Changing a nanobody against a Bacteroidota cupin domain

The starting design is a nanobody set against a Cupin 2 conserved barrel domain-containing protein from Bacteroidota.

Target: MKSTSDSVPAVRLVNSPDGTSNFEIGRIPTLKQMNTTAFWISTTTEEWEKEVHTAPRKQYVVTLKGKIRFKVSNGSTFLIEPGIILLAEDVEGEGHSWKIEEGEQWERLYIPMTDNADDFFIQDSE

Starting nanobody: QVQLVETGGGLVQPGGSLRLSCTASGFPSKYDAFTWYRQAPGKQRELVAVISIGGKRTNYTDSVRGRFTISRDNTKNMVYLQMNSLKPEDTAVYYCNVAGMDSWGQGTQVTVSS

In silico complex, binder last:
């Protein structure tokens, strides 16, 4: 990797081999071409989202407004807000939950990943 | 555009069974999570069940848990709702949908009546 450090903070929701959900803290480099089929905006909470659920598909979630606390299988949490990209990739297993911590609603883009696409996520762990 | 076609509704006596089917076309991935919703006359549409991409995780609203089973056959791009021990309160138009999308078909009528 060259010396340029242009990247955006990101959190990746994943399944561990045992089926539990977990998350990884990292970044996504700028200027990478990402293919999608279609994307859309949501501002609502569907009924199935109010309880523990899995990601409905592998997708990027880009927050426009709101501060959202996510919780995974072991009770650990992380925060999503404008400027932090969520990669929701826990499509099976135990799932996750989330709730709006600040603001009246979560305004977000859902951007599906195509099959076998590189998500360009670089984990911060050393 | 995603298009959804629900089939399998009908008239059935209390305690009876029906199996609903759902096909989706026109969307980019055939392996998204799917939901079943229902809407009784004069009421808001309510969630019935959800199934994950691979079919390994399901969830149900409390009123149908133990009686209804959501399943899928990804080789046929089909999602199903097996409805057993039907009650008059289950009378509604049933809709499937791709989770998180606002693309609704015409639904299929289920009527539970003696």
């Amino acid at each position: 990797m060259k010396s340029t450090s242009d990247s955006v903070p990101a959190v990746r929701l994943v399944n561990s081999p045992d089926g539990t959900s977990n998350f990884e803290i990292g970044r996504i480099p700028t200027l990478k071409q990402m293919n999608t089929t279609a994307f859309w905006i949501s501002t609502t909470t569907e009924e199935w989202e109010k309880e523990v659920h899995t990601a409905p598909r592998k997708q990027y979630v880009v927050t426009l407004k709101g501060k959202i606390r996510f919780k995974v299988s072991n009770g650990s949490t992380f925060l999503i807000e404008p400027g932090i990209i969520l990669l929701a990739e826990d499509v099976e297993g135990e799932g996750h939950s989330w709730k709006i911590e600040e603001g009246e609603q979560w305004e977000r883009l859902y951007i599906p990943m195509t099959d076998n696409a590189d998500d360009f996520f670089i984990q911060d762990s050393e | 555009q995603v298009q959804l076609v629900e089939t399998g509704g009908g008239l059935v006596q209390p305690g009876g069974s029906l199996r609903l089917s759902c096909t989706a076309s026109g969307f980019p991935s055939k392996y998204d999570a799917f939901t079943w919703y229902r809407q009784a006359p004069g009421k808001q549409r309510e969630l019935v069940a959800v199934i994950s991409i691979g079919g390994k995780r399901t969830n149900y609203t409390d009123s149908v848990r133990g009686r209804f089973t959501i399943s899928r056959d990804n080789t046929k791009n089909m999602v199903y709702l097996q409805m057993n021990s039907l009650k008059p309160e289950d009378t509604a138009v049933y809709y499937c949908n791709v989770a998180g999308m606002d693309s609704w078909g015409q639904g299929t009528q289920v009527t539970v009546s003696s």

Residues are numbered sequentially along each chain, not by an antibody scheme. All structures and binding outcomes here are computed, and none is measured.

The binder's CDR1 lies against the target's P56 and R57, its CDR2 meets the target loop around E92, and its CDR3 touches the target's W40. Binder T35, L47, V50 and A99 gather around the target's helical W48. Each trial changes the parent sequence, the best binder so far.

Trial 1 makes P28V, V50E and K56V, at residues resting on target T37, W48 and E92, respectively. The variant ranks far lower, with no reliable pose. A charge against the tryptophan may be costly, though any of the changes could be responsible.

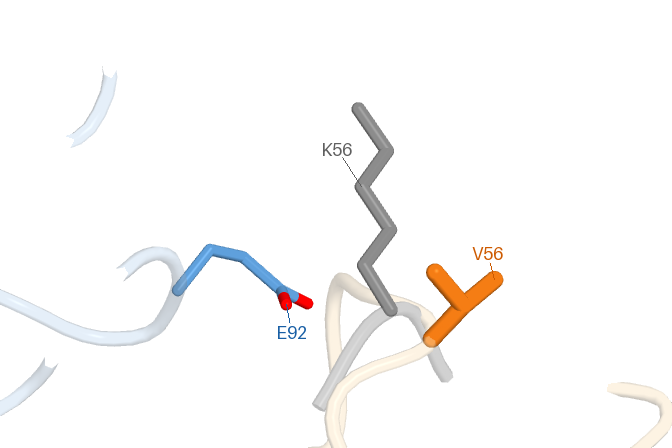
K56V beside target E92, overlaid on the parent's pose, with the old side chain gray, the new one orange and the target blue. The close-ups each come from a single predicted structure, whose polar contacts are dashed; the text goes by what most predictions agree on, which may be fewer bonds.

Trial 2 combines P28V, S52K and A99P. P28 touches target T37, S52 hydrogen-bonds to target E92, and A99 lies on target W48 while its backbone bonds to target R57. The result ranks far lower and cannot be placed with confidence. Lysine may be too long to replace serine's short bond.

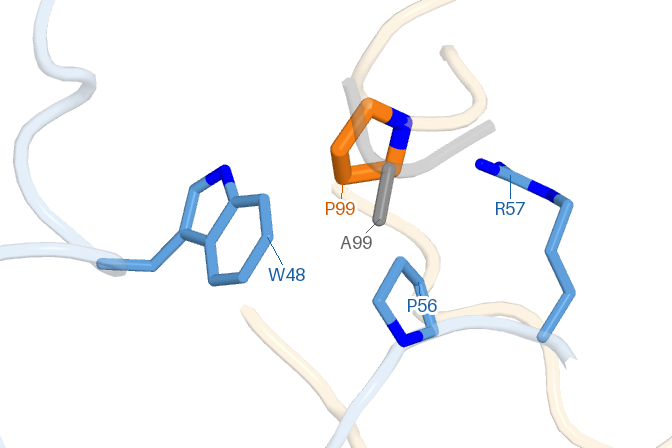
A99P with target W48, P56 and R57.

Trial 3 tries Y31T and G55I, at residues grazing target P56 and E92, with A99V over target W48. It ranks far lower, and its pose is uncertain. Branched side chains may strain these loops, particularly in place of glycine.

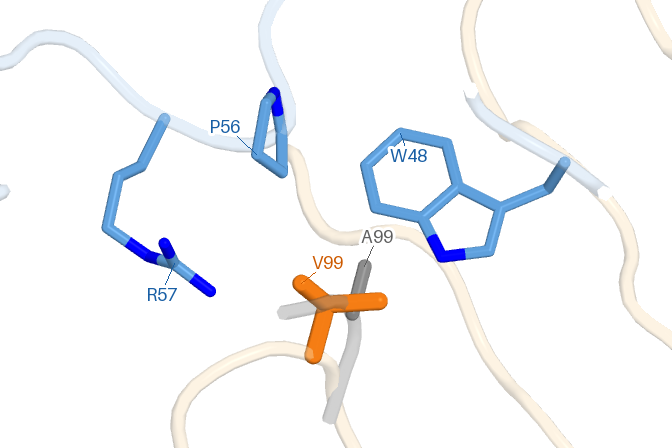
A99V with target W48, P56 and R57.

Trial 4 makes A33V, G55D and R57K. A33 packs and backbone-bonds with target P56, G55 grazes target E92, and binder R57 bonds to the backbone of target V52 and E94. This ranks far lower, without a dependable pose. Aspartate near a glutamate, or crowding at P56, could be the cause.

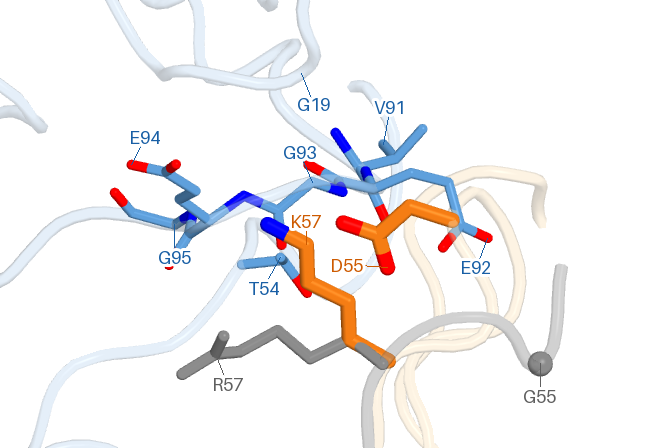
R57K and G55D overlaid on the parent's pose, near target T54 and V91 through G95.

Trial 5 brings D32W, S52G and A99Y, at residues that form a salt bridge with target R57, bond to target E92 and touch target W48, respectively. The variant ranks far lower and finds no convincing placement. Removing polar anchors while adding bulky rings plausibly spoils the fit.

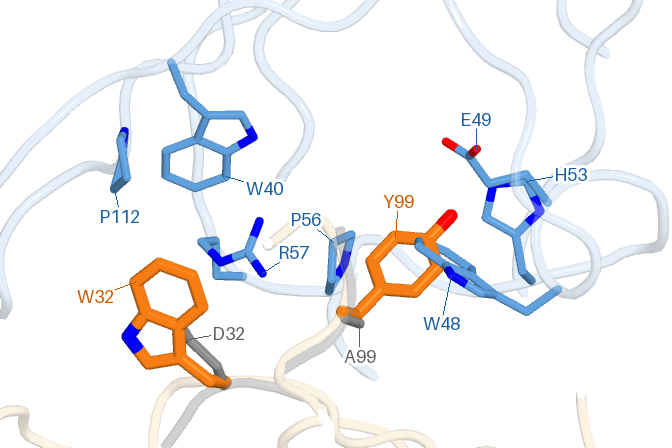
D32W and A99Y overlaid on the parent's pose, near target W40, W48, P56 and R57.

Trial 6 pairs A99P with G100D. A99 contacts target W48 and R57, and G100 bonds through its backbone to target W40. The pair ranks higher and becomes the parent sequence. P99 keeps alanine's contacts and adds target P56, while D100 packs against target W48 and Y110, despite nearby acidic E46 and E49. A stiffer, better-filled CDR3 may explain the gain, though neither change is tested alone.

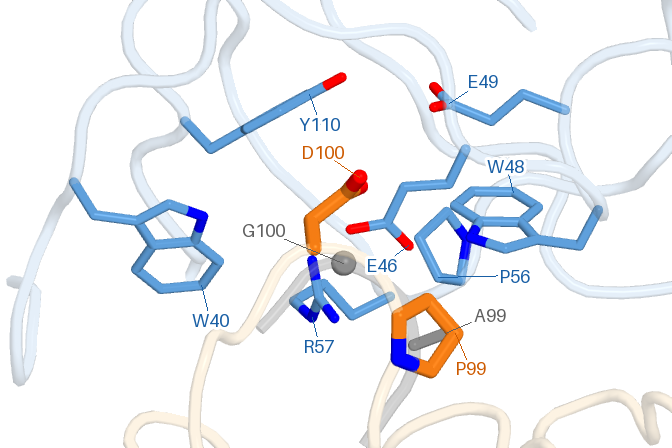
G100D and A99P with target W40, W48, P56, R57 and Y110.

Trial 7 makes I53R, where isoleucine touches target V91, and D100N, where aspartate sits near target E46 and E49. It ranks far lower. R53 gains a salt bridge to target D115 and N100 bonds to target E46, but binder P28 and K30 lose contacts. Those losses may matter, yet the contacts do not clearly explain so large a fall.

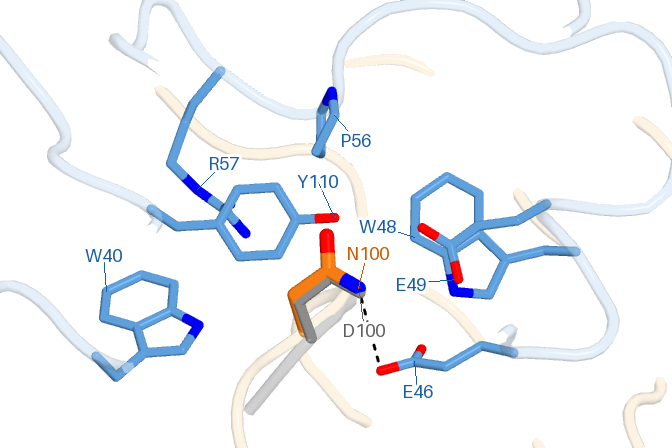
D100N with target W40, E46, W48, E49 and Y110.

In trial 8, A33I replaces the alanine on target P56, and D100Y the aspartate against target W48 and Y110. The design ranks far lower, with no trustworthy pose. Either site may lack room for a larger residue.

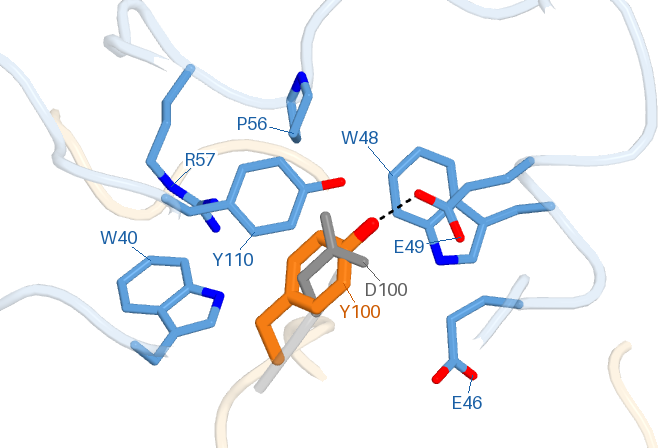
D100Y with target W40, W48 and Y110.

Trial 9 tests K56S and P99F, at residues lying on target E92 and on target W48 and P56, respectively. This variant ranks far lower. S56 adds hydrogen bonds to target E92 and G93, and F99 keeps proline's partners, but binder T35 and D100 lose hold of W48. The phenyl ring may displace its neighbors.

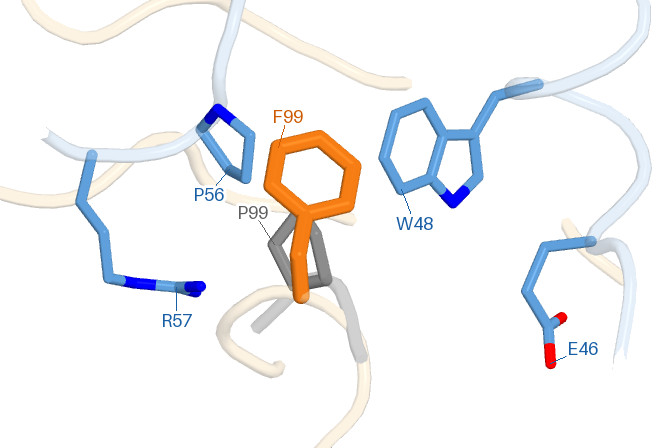
P99F with target E46, W48, P56 and R57.

Trial 10 makes D32N, at the salt bridge to target R57, and G54A, whose backbone bonds to target E92. It ranks lower. N32 hydrogen-bonds to the arginine and A54 adds packing on the glutamate, while binder P28 and K30 lose contacts. The lost charge pair may go uncompensated, or the added methyl may shift the fit.

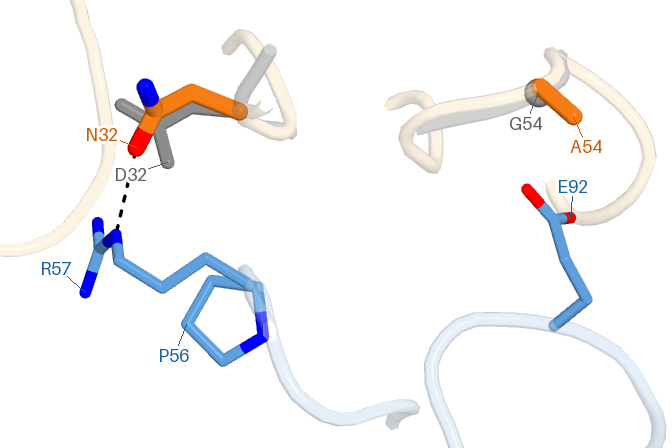
D32N and G54A with target P56, R57 and E92.

Trial 11 combines D32N, opposite target R57, with P99A and D100G, reverting the CDR3 residues on target W48. The combination ranks lower. N32 bonds to the arginine, but A99 loses target P56 and G100 only brushes the surface, suggesting that the proline and aspartate pair supplies useful packing.

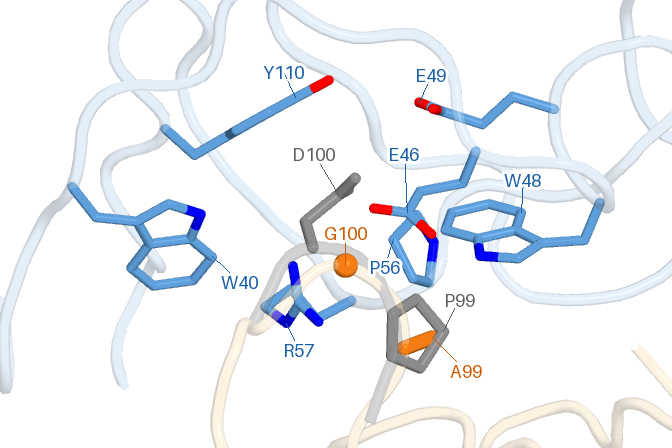
D100G and P99A with target W40, W48, P56, R57 and Y110.

Trial 12 makes Y31L, D32N and T35I. Y31 grazes target R57, D32 pairs with its charge, and T35 rests on target W48. The variant ranks higher, and all three changes are carried forward. L31 remains peripheral, N32 bonds to the arginine, and I35 offers the tryptophan a more hydrophobic surface. Binder D100 now forms the salt bridge with target R57, which may make D32 dispensable here. No change earns the credit alone.

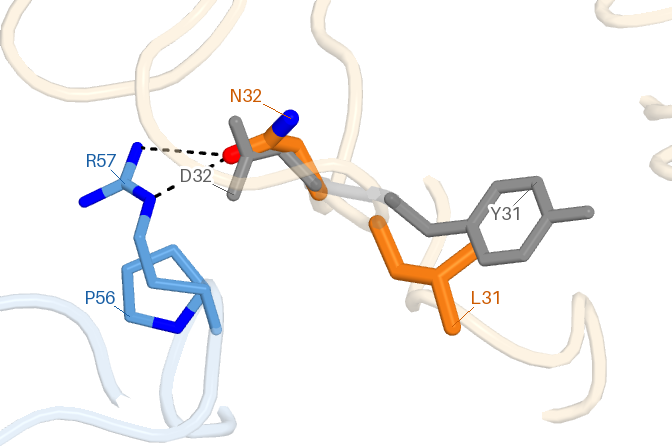
D32N and Y31L with target P56 and R57.

Trial 13 tries A33W, on target P56, with D100Y, at the salt bridge to target R57. It ranks far lower and yields no credible pose. Crowding and the lost charge pair are both plausible causes.

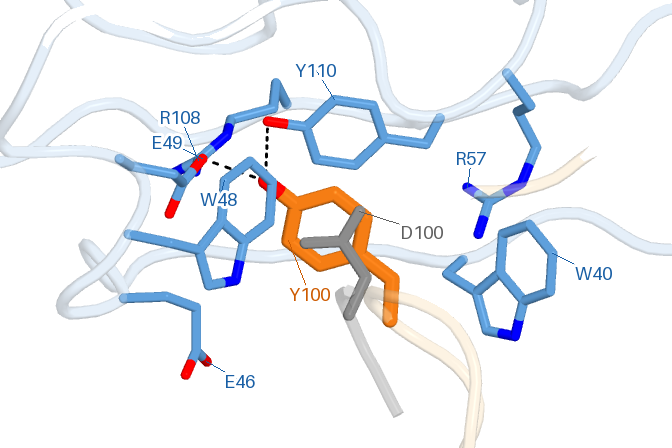
D100Y with target W40, W48, R57 and Y110.

Trial 14 makes S29R, I35L and D100N. S29 touches target R57, I35 touches target W48, and D100 pairs with that arginine. The design ranks lower. R29 reaches target D115, L35 stays on W48, and N100 bonds to target E46, E49 and Y110. These gains apparently fail to repay the lost salt bridge and binder P28's lost contacts with target T37 and W40.

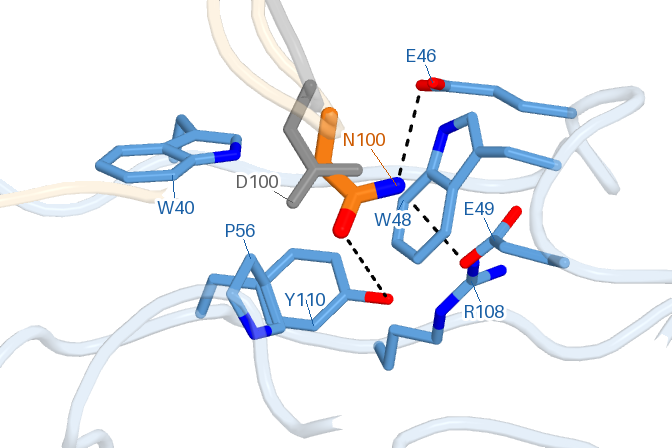
D100N with target W40, E46, E49 and Y110.

Trial 15 combines S29V, R57Y and D102G. S29 touches target R57, binder R57 bonds to the backbone of target E94, and D102 has no lasting contact. This ranks lower. V29 and G102 make no stable contact, and Y57 only skims target E92 and G93, so a looser hold at the edges may be responsible.

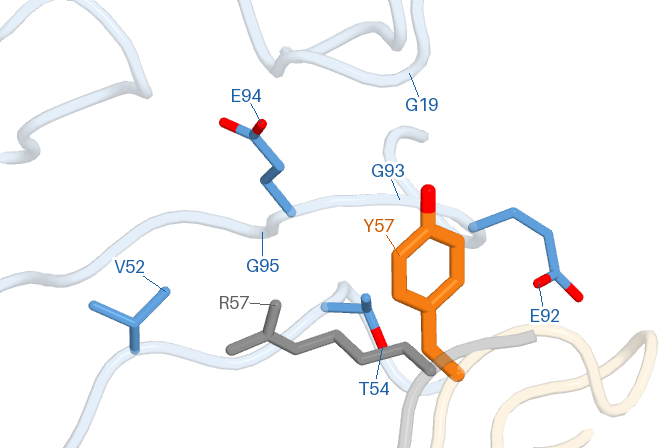
R57Y with target V52, T54 and E92 through G95.

Trial 16 pairs P28D with R57Y. P28 contacts target T37, A38 and W40, and binder R57 holds target E94. The variant ranks about level, so the parent sequence stays. D28 lies near the like charge of target D115, while Y57 bonds to target V52 and E92 and packs on T54. Gains and losses may cancel.

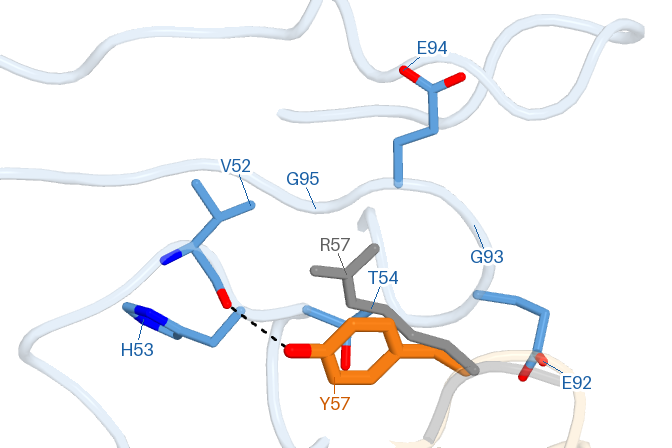
R57Y with target V52, T54, E92 and E94.

The best design is that of trial 12, carrying Y31L, D32N, T35I, A99P and G100D. It ranks far higher than the start, with moderate confidence in its predicted interface.

Final nanobody: QVQLVETGGGLVQPGGSLRLSCTASGFPSKLNAFIWYRQAPGKQRELVAVISIGGKRTNYTDSVRGRFTISRDNTKNMVYLQMNSLKPEDTAVYYCNVPDMDSWGQGTQVTVSS

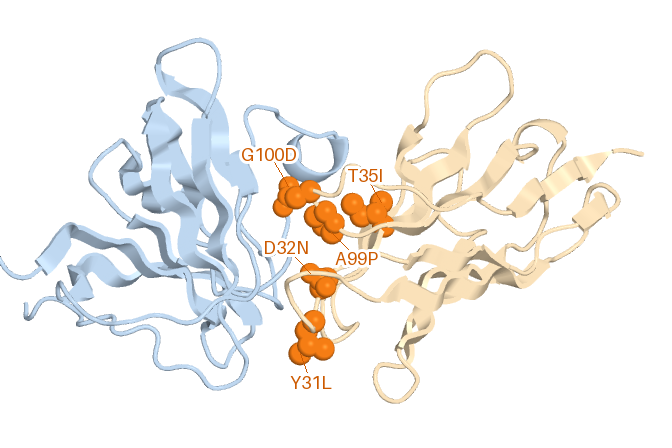
The final complex, with the target pale blue, the binder pale orange and changed side chains as orange spheres.

The predictions favor compact hydrophobic side chains around target W48 and P56, supplied by binder A33, I35, L47 and P99. They favor an acidic partner for target R57, here D100, with N32 adding a hydrogen bond. At the target's V91 to E94 loop, the preferred design keeps hydrophobic I53 and small S52 and G54, which bond to E92. Binder P28 and R57 hold the edges but appear replaceable together. Variants with larger residues at binder position 33, aromatics at 99 or 100, or asparagine at 100 all rank lower, although always alongside other changes. Extra polar contacts are no assurance of better predicted binding when existing packing is lost.